How can a small protein cover exposed oily side chains while also satisfying the charged and polar groups scattered among them? That is the problem posed by this mostly helical site on a DUF309 domain-containing protein from Candidatus Kryptonia. All structures and binding outcomes here are computed, and none has been checked by experiment.

Target: MSIDRFLKGVQEFNSELFFECHDTLEEIWNEERNPEIKKFYHGLIHIAVGFYHLTNLNFRGATSQLKKAIAKLNDYPEIYMNVKLSELLSEVKLWLEKIENTPPNENFNFENLPKIKLVDKNENR

Starting minibinder, 67 residues: GLFYETPEQRARSALAFVRHRLRRRGLPENPSLEEATEIINHLYRMLGDPPISEEEAAALEAVYRAQ

Structure prediction before any mutation:
């Protein structure tokens, strides 16, 4: 397991390179043996693929994947693996509502897509 | 939802996704129909989606015949 690869995945997500992010996270996910951490990566993959679909105008695919992400990640702590996870999930939930509540005859606004935010890694011993 | 792809659009998007992954991994981007279908269904399974529909599979086959 490589922390450098995870940071690459985060950087890809934050650059809106969602395809690249999911591919990087899938490599990490495949190698992970701890079920809790593996499920965490799987949830992040769902988020990345959800926004990949959204930016490619596949709104059904986006909502399907974002719902799976929420279902997997809802029970995780506020901060997990140095990710501000509650914050990310709150943004995902807002985007899911936006997709579901936008009338079909209106332009969809893609501004301010979510970012994965990390905490200082020296916080606990 | 807002927009829904036709089976043809979904098949072309899925094939483009497969080719993009192959390119990123340094592999040849010309999978056979059989290989592309397997990769797509593996991806769908990992994402918790059903396998490609009969309509999507027929559209993918039509894409291959046109090439």
């Amino acid at each position: 397991m490589s922390i450098d690869r995870f940071l690459k995945g985060v950087q890809e997500f934050n650059s809106e390179l969602f395809f690249e992010c999911h591919d990087t996270l899938e490599e990490i996910w495949n190698e992970e043996r701890n079920p809790e951490i593996k499920k965490f990566y799987h949830g992040l993959i769902h988020i990345a693929v959800g926004f990949y679909h959204l930016t490619n105008l596949n709104f059904r695919g986006a909502t399907s994947q974002l719902k799976k992400a929420i279902a997997k990640l809802n029970d995780y702590p506020e901060i997990y693996m140095n990710v501000k996870l509650s914050e990310l999930l709150s943004e995902v939930k807002l985007w899911l509502e936006k997709i579901e509540n936008t009338p079909p005859n209106e332009n969809f606004n893609f501004e301010n897509l979510p970012k994965i935010k990390l905490v200082d890694k020296n916080e606990n011993r | 939802g807002l927009f829904y792809e036709t089976p043809e659009q979904r098949a072309r998007s899925a094939l483009a996704f497969v080719r993009h992954r192959l390119r990123r991994r340094g592999l040849p981007e010309n999978p056979s129909l059989e290989e592309a279908t397997e990769i797509i269904n593996h991806l769908y399974r990992m994402l918790g989606d059903p396998p490609i529909s009969e309509e999507e599979a027929a559209a993918l086959e039509a894409v291959y015949r046109a090439q």

Initially, the binder's first helix sets F17 against target F19, H22 and Y52, and points R21, R24 and R25 at an acidic patch around target D23. Its second helix brings M46 and L47 to target W29, I45 and V49, while its opening loop lies by target F59 and R60. Every edit is made to the binder, on the current lead, meaning the best design so far.

Q: Would L2->I/E5->I be a step backward for this binder?

A: Yes, predicted binding worsens. Binder L2 rests on target F59, and binder E5 grazes target N58. The edited design cannot be placed reliably, and the effect of rebranching the leucine cannot be separated from that of removing the charge.

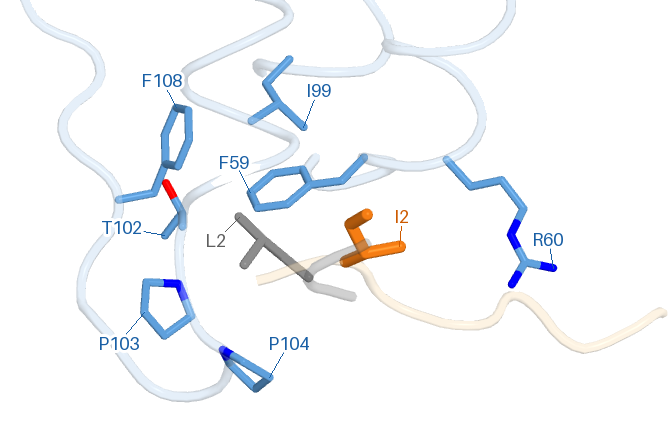
L2->I near target F59, R60 and I99, with the old side chain gray, the new one orange and target residues blue. Throughout, dashed lines are the polar contacts of just the one model drawn; the text follows the consensus of the predictions, so the two can differ.

Q: Predict the consequence of R25->Y for target engagement.

A: Probably weaker engagement. Binder R25 forms a salt bridge with target D23, which neutral tyrosine cannot reproduce. That is a plausible cause, although the new design's position is uncertain.

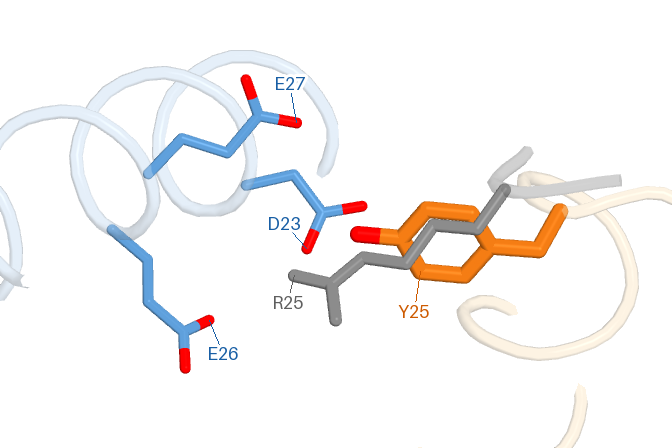
R25->Y beside target D23, E26 and E27.

Q: Is the interaction likely to be reinforced by E35->V/M46->L?

A: No, likely undermined. Binder E35 has no lasting target contact, whereas M46 nestles against target E26, W29 and I45, with a backbone hydrogen bond to target H42. Branched leucine may fit less well than flexible methionine, but no dependable structure shows this.

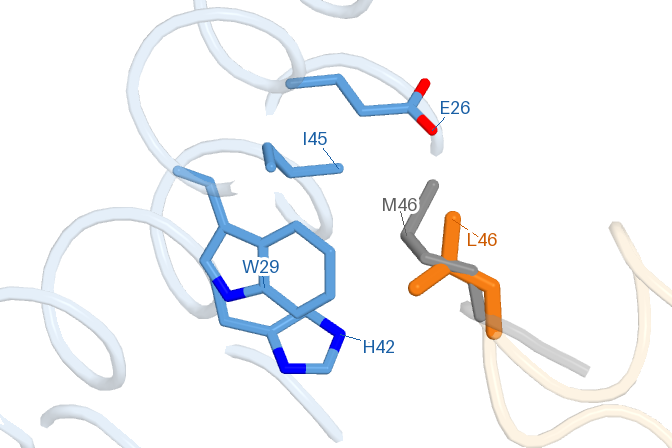
M46->L among target E26, W29, H42 and I45.

Q: Judge the L2->V/M46->S design: does binding drop?

A: Yes, it is predicted to drop sharply, leaving the binding geometry unresolved. Valine has less reach toward target F59, and small, polar serine offers little to target W29 and I45. Either loss of nonpolar surface could contribute.

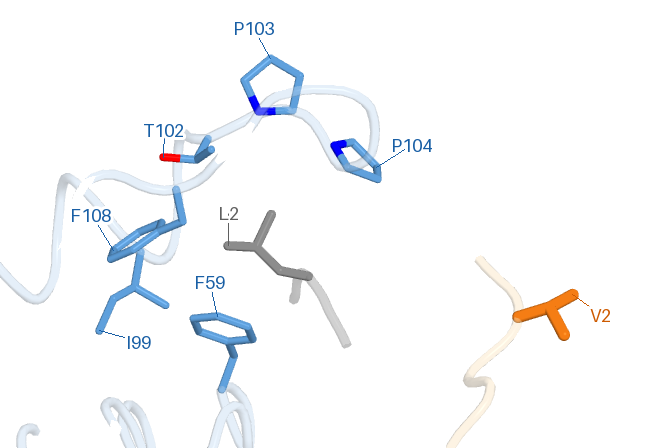
L2->V, overlaid on the earlier pose, near target F59, I99 and P104.

Q: I'm considering ordering Y4->K. Does it bind better or worse than the current lead?

A: Far worse, by prediction. Binder Y4 lies against target R60, and the edited design finds no convincing placement. Lysine removes a ring and would bring positive charge near the arginine, a likely source of repulsion.

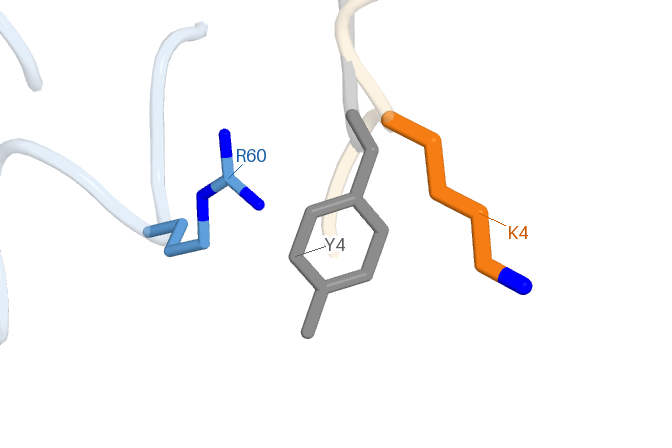
Y4->K, overlaid on the earlier pose, beside target R60.

Q: Would R10->L/R25->G be a step backward?

A: Yes, computed binding worsens, and the arrangement becomes uncertain. Binder R10 has no stable partner on the target, but R25 again gives up its bridge to target D23. Glycine may also loosen the helix, though neither edit is tested alone.

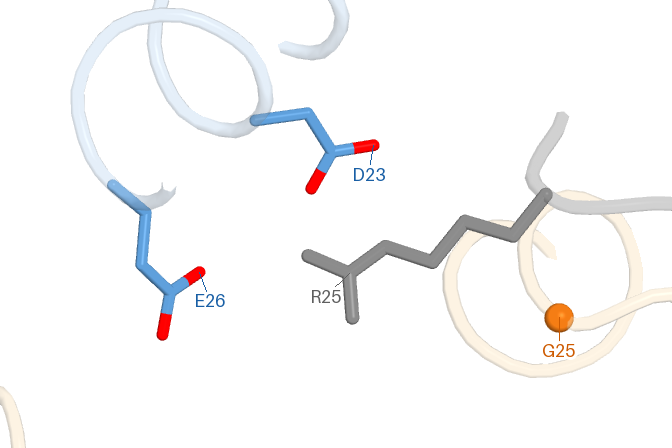
R25->G beside target D23 and E26.

Q: What does L2->R/R21->Y mean for target engagement?

A: Probably no real change. Binder position 2 moves from target F59 to P104. Binder Y21 still touches target F19 but lacks arginine's hydrogen bond to target H22 and salt bridges to D23 and E26.

Elsewhere, binder F3, F17 and H20 pick up target E100, H53 and Y52, respectively, while other contacts lapse, including binder Y4 with target R60. Gains may offset losses, and the starting design remains the current lead.

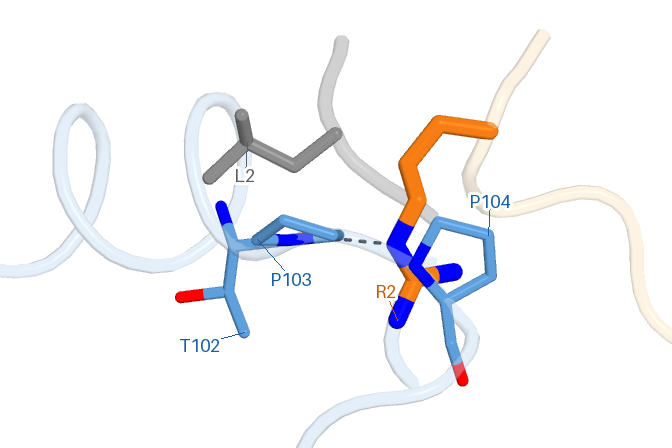
L2->R near target T102, P103 and P104, with the old binder overlaid on the new pose.

Q: Is R24->M likely to reinforce the interaction?

A: No, it likely undermines it. Binder R24 pairs with target E12 and D23, touches E20 and hydrogen-bonds to T24, although it sits near positive target K8. The methionine design has no trustworthy placement. Losing those polar partners presumably outweighs any relief from repulsion.

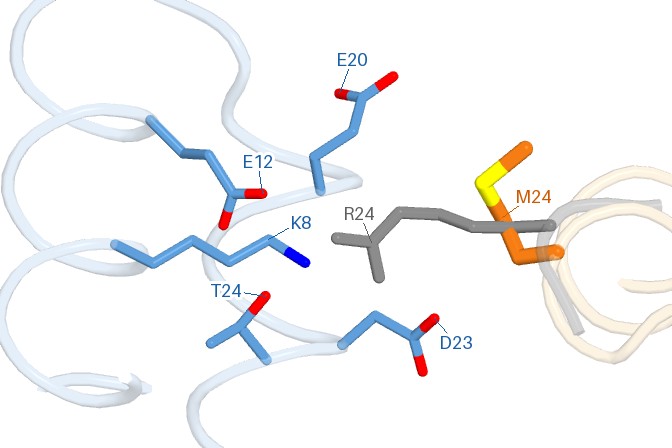
R24->M, overlaid on the earlier pose, among target K8, E12, E20, D23 and T24.

Q: Judge E35->A/M46->L: does binding drop?

A: Yes, modelled binding drops. Binder position 35 stays out of steady contact. Binder L46 keeps target E26, W29 and the backbone bond to H42, but misses I45. Binder Y4, R21 and R24 also lose their links to target R60, D23 and T24, respectively. Both leucine designs suggest that methionine's reach matters, but both also alter position 35.

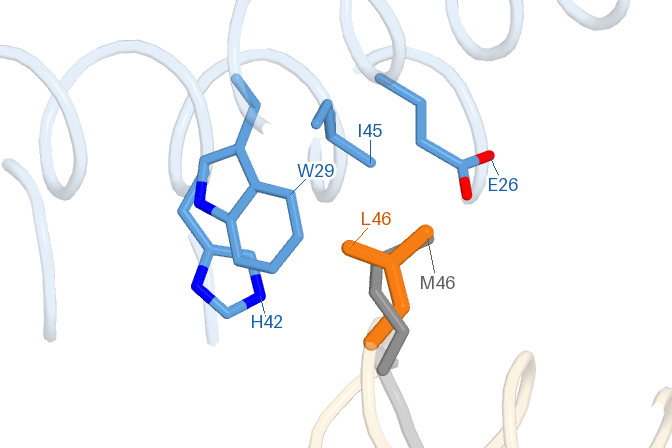
M46->L beside target E26, W29, H42 and I45.

Q: If I order H20->F/R21->S, should I expect better or worse binding than the current lead's?

A: Expect much worse, with no clear docking position. Binder H20 and R21 both touch target F19, and R21 also bridges to the acidic patch. An earlier design tolerates tyrosine at 21, so lost charge alone seems insufficient. Serine's small size or the new phenylalanine could be responsible.

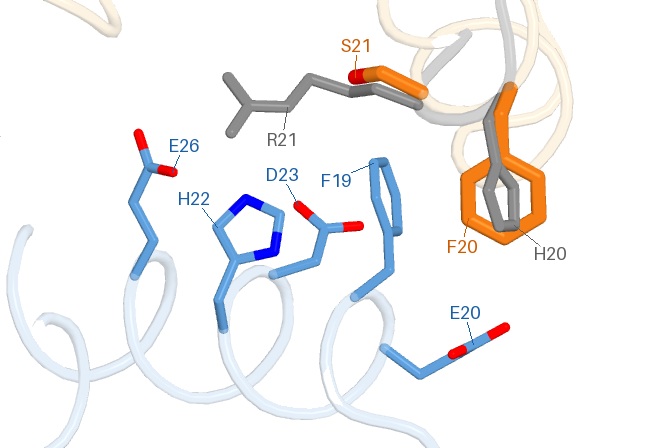
H20->F/R21->S, overlaid on the earlier pose, near target F19, H22, D23 and E26.

Q: Would S13->H/A16->L be a step backward?

A: No, a predicted step forward, and this becomes the current lead. Neither original residue holds a steady target contact. Now binder H13 touches and hydrogen-bonds to target N58, and binder L16 meets target N56, so the larger side chains appear to extend the first helix's footprint.

The binder also shifts. Its F3, E5 and F17 gain target I99, R60 and H53, respectively, while its Y4 leaves target R60 and its R21 loses bonds to target H22 and D23. Neither edit can take sole credit.

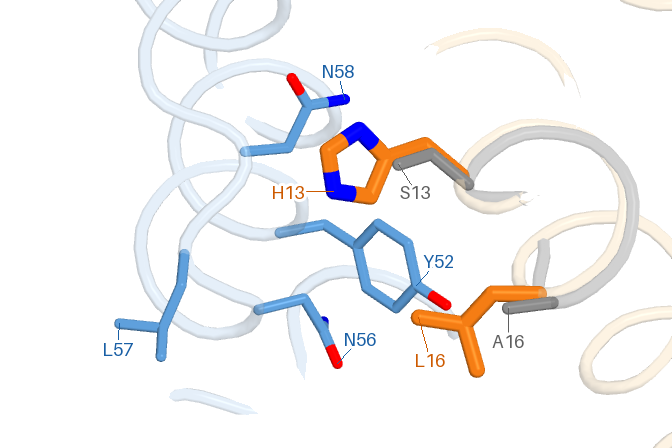
S13->H/A16->L near target Y52, N56, L57 and N58, with the old binder overlaid on the new pose.

Q: Predict the consequence of F3->Y/D49->E for target engagement.

A: Probably stronger engagement, and both edits carry forward. Binder F3 contacts target F59, R60, I99 and E100. Tyrosine stays against F59 and I99 and adds hydrogen bonds to the target backbone at I99 and T102, a role suited to its hydroxyl.

Binder position 49 trades a salt bridge with target K68 for hydrogen bonds to target S64 and Q65. Binder L47 also gains a backbone bond to that glutamine, while binder M46 slips off target E26. Either edit may supply the benefit.

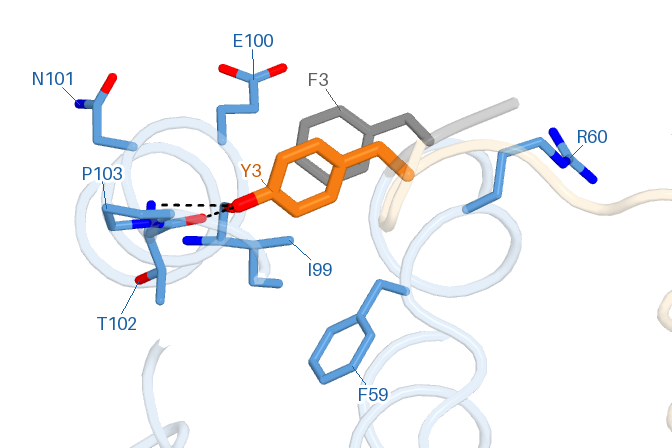
F3->Y near target F59, R60, I99, E100 and T102.

Q: Is the interaction likely to be reinforced by I40->A?

A: Yes, likely reinforced, and the edit joins the current lead. Neither side chain at this second-helix position steadily touches the target. Binder R24 regains its bridge to target E12, along with proximity to target K8, but these contacts do not clearly explain the improvement.

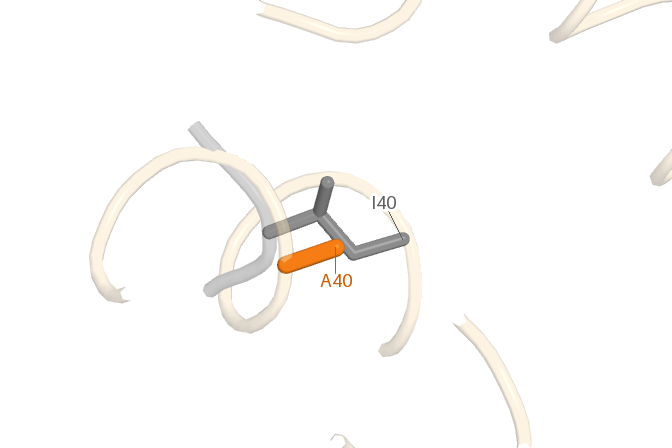
I40->A, with no target residue close enough to draw.

Q: Judge R21->Y/Y64->L: does binding drop?

A: No, predicted binding climbs, and both edits stay. Binder position 21 exchanges a salt bridge with target E26 for a glancing touch on target F19, and binder R24 loses its bridge to target E12. Position 64, in the binder's third helix, has no lasting target contact before or after. The interface leaves this gain unexplained.

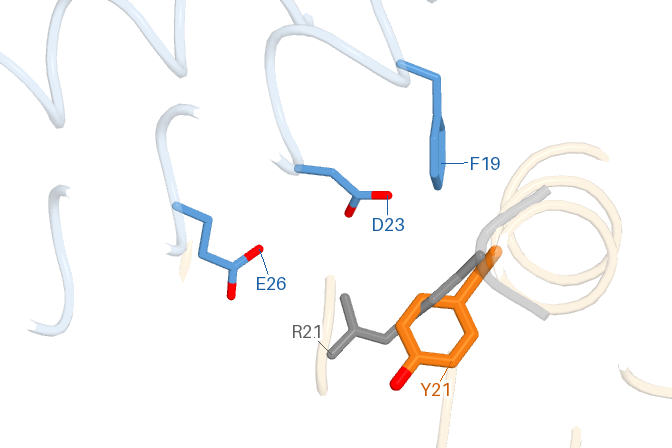
R21->Y beside target F19, D23 and E26.

Q: I'm weighing an order for Y3->F/H13->T. Is it better or worse than the current lead?

A: Worse; binding is expected to drop. Binder F3 contacts target F59, R60, T63 and I99 but lacks tyrosine's bonds to the target backbone. Binder T13 still touches target N58, without histidine's hydrogen bond. At one or both positions, contact alone seems a poor substitute for hydrogen bonding.

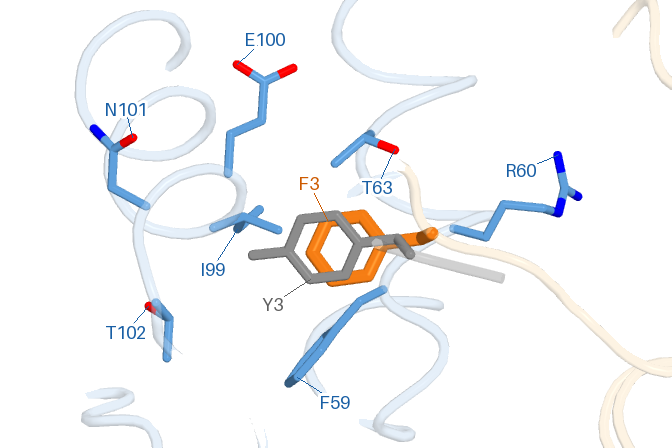
Y3->F near target F59, R60, T63, I99 and T102.

Q: Would F17->I/R24->Q be a step backward?

A: Yes, predicted binding worsens greatly, and no reliable complex emerges. Binder F17 sits among the rings of target F19, Y52 and H53, while binder R24 touches target F19 and E20 and bridges to D23. Removing the aromatic face and removing the positive charge could each be costly.

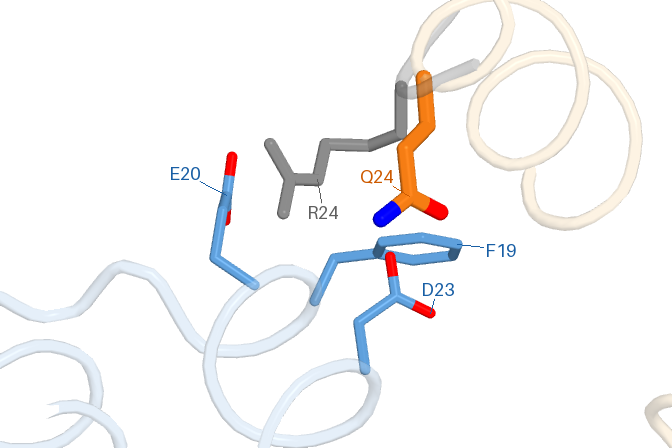
R24->Q, overlaid on the earlier pose, beside target F19, E20 and D23.

Q: What does H13->V/L47->Y mean for target engagement?

A: Probably far weaker engagement. Binder V13 touches target N58 but loses the hydrogen bond. Binder L47 lies against target V49 and Q65. Tyrosine keeps V49 and the backbone bond to Q65, and also touches and hydrogen-bonds to target H22, while binder F17 gains target V49. The lost bond or tyrosine's bulk may matter, but the contacts do not account for so large a decline.

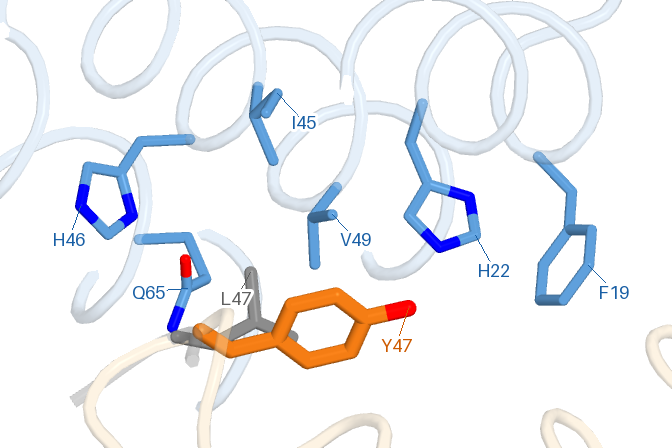
L47->Y among target F19, H22, V49 and Q65.

Q: Is E5->Q/F17->L likely to reinforce the interaction?

A: No, it likely undermines it severely, with the binder's placement left in doubt. Glutamine removes binder E5's negative charge beside target R60, and leucine removes the ring facing target F19, Y52 and H53. Both designs with an aliphatic residue at 17 fare badly, suggesting a need for a ring, though each carries another edit.

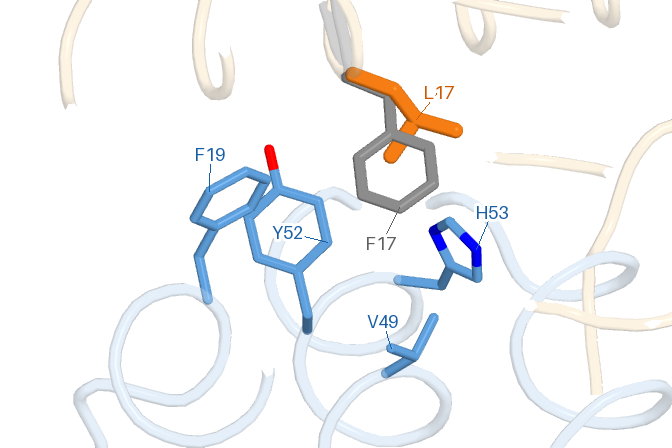
F17->L, overlaid on the earlier pose, among target F19, V49, Y52 and H53.

The best design overall carries F3->Y/S13->H/A16->L/R21->Y/I40->A/D49->E/Y64->L. It is predicted to bind far better than the start, with a confidently modelled interface.

Final sequence: GLYYETPEQRARHALLFVRHYLRRRGLPENPSLEEATEIANHLYRMLGEPPISEEEAAALEAVLRAQ

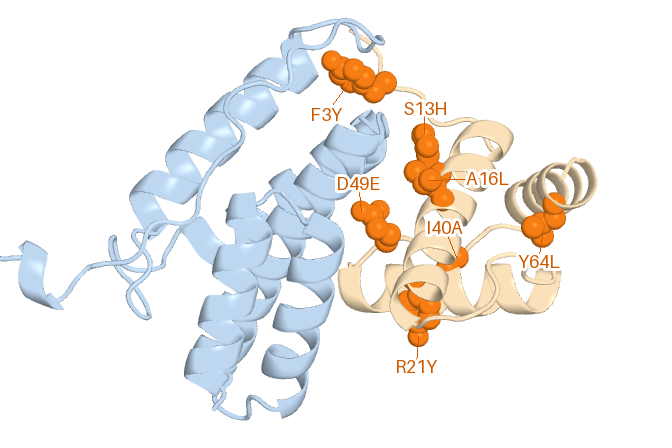
The whole final complex, with the target pale blue, the binder pale orange and side chains that differ from the start as orange spheres.

For this target, the predictions favor a first helix with an aromatic ring at binder position 17, facing target F19, Y52 and H53, and arginines at binder 24 and 25 for target D23. Binder H20 hydrogen-bonds to target Y52, while a hydrogen-bonding histidine at binder 13 and a leucine at 16 extend the interface to target N58 and N56.

Around that helix, they favor tyrosine at binder 3 to reach the target backbone, flexible methionine at 46 for target W29 and I45, leucine at 47 for target V49, and glutamate at 49 for target S64 and Q65. Many of these preferences rest on paired edits, and the gains accompanying binder Y21, A40 and L64 lack a clear contact explanation.

The predictions argue against neutralizing binder 24 or 25, placing lysine at 4 near target R60, removing the ring at 17, shortening 46, or giving up the hydrogen bonds at 3 and 13. A bulky ring at 47 is also suspect, even though it adds contacts.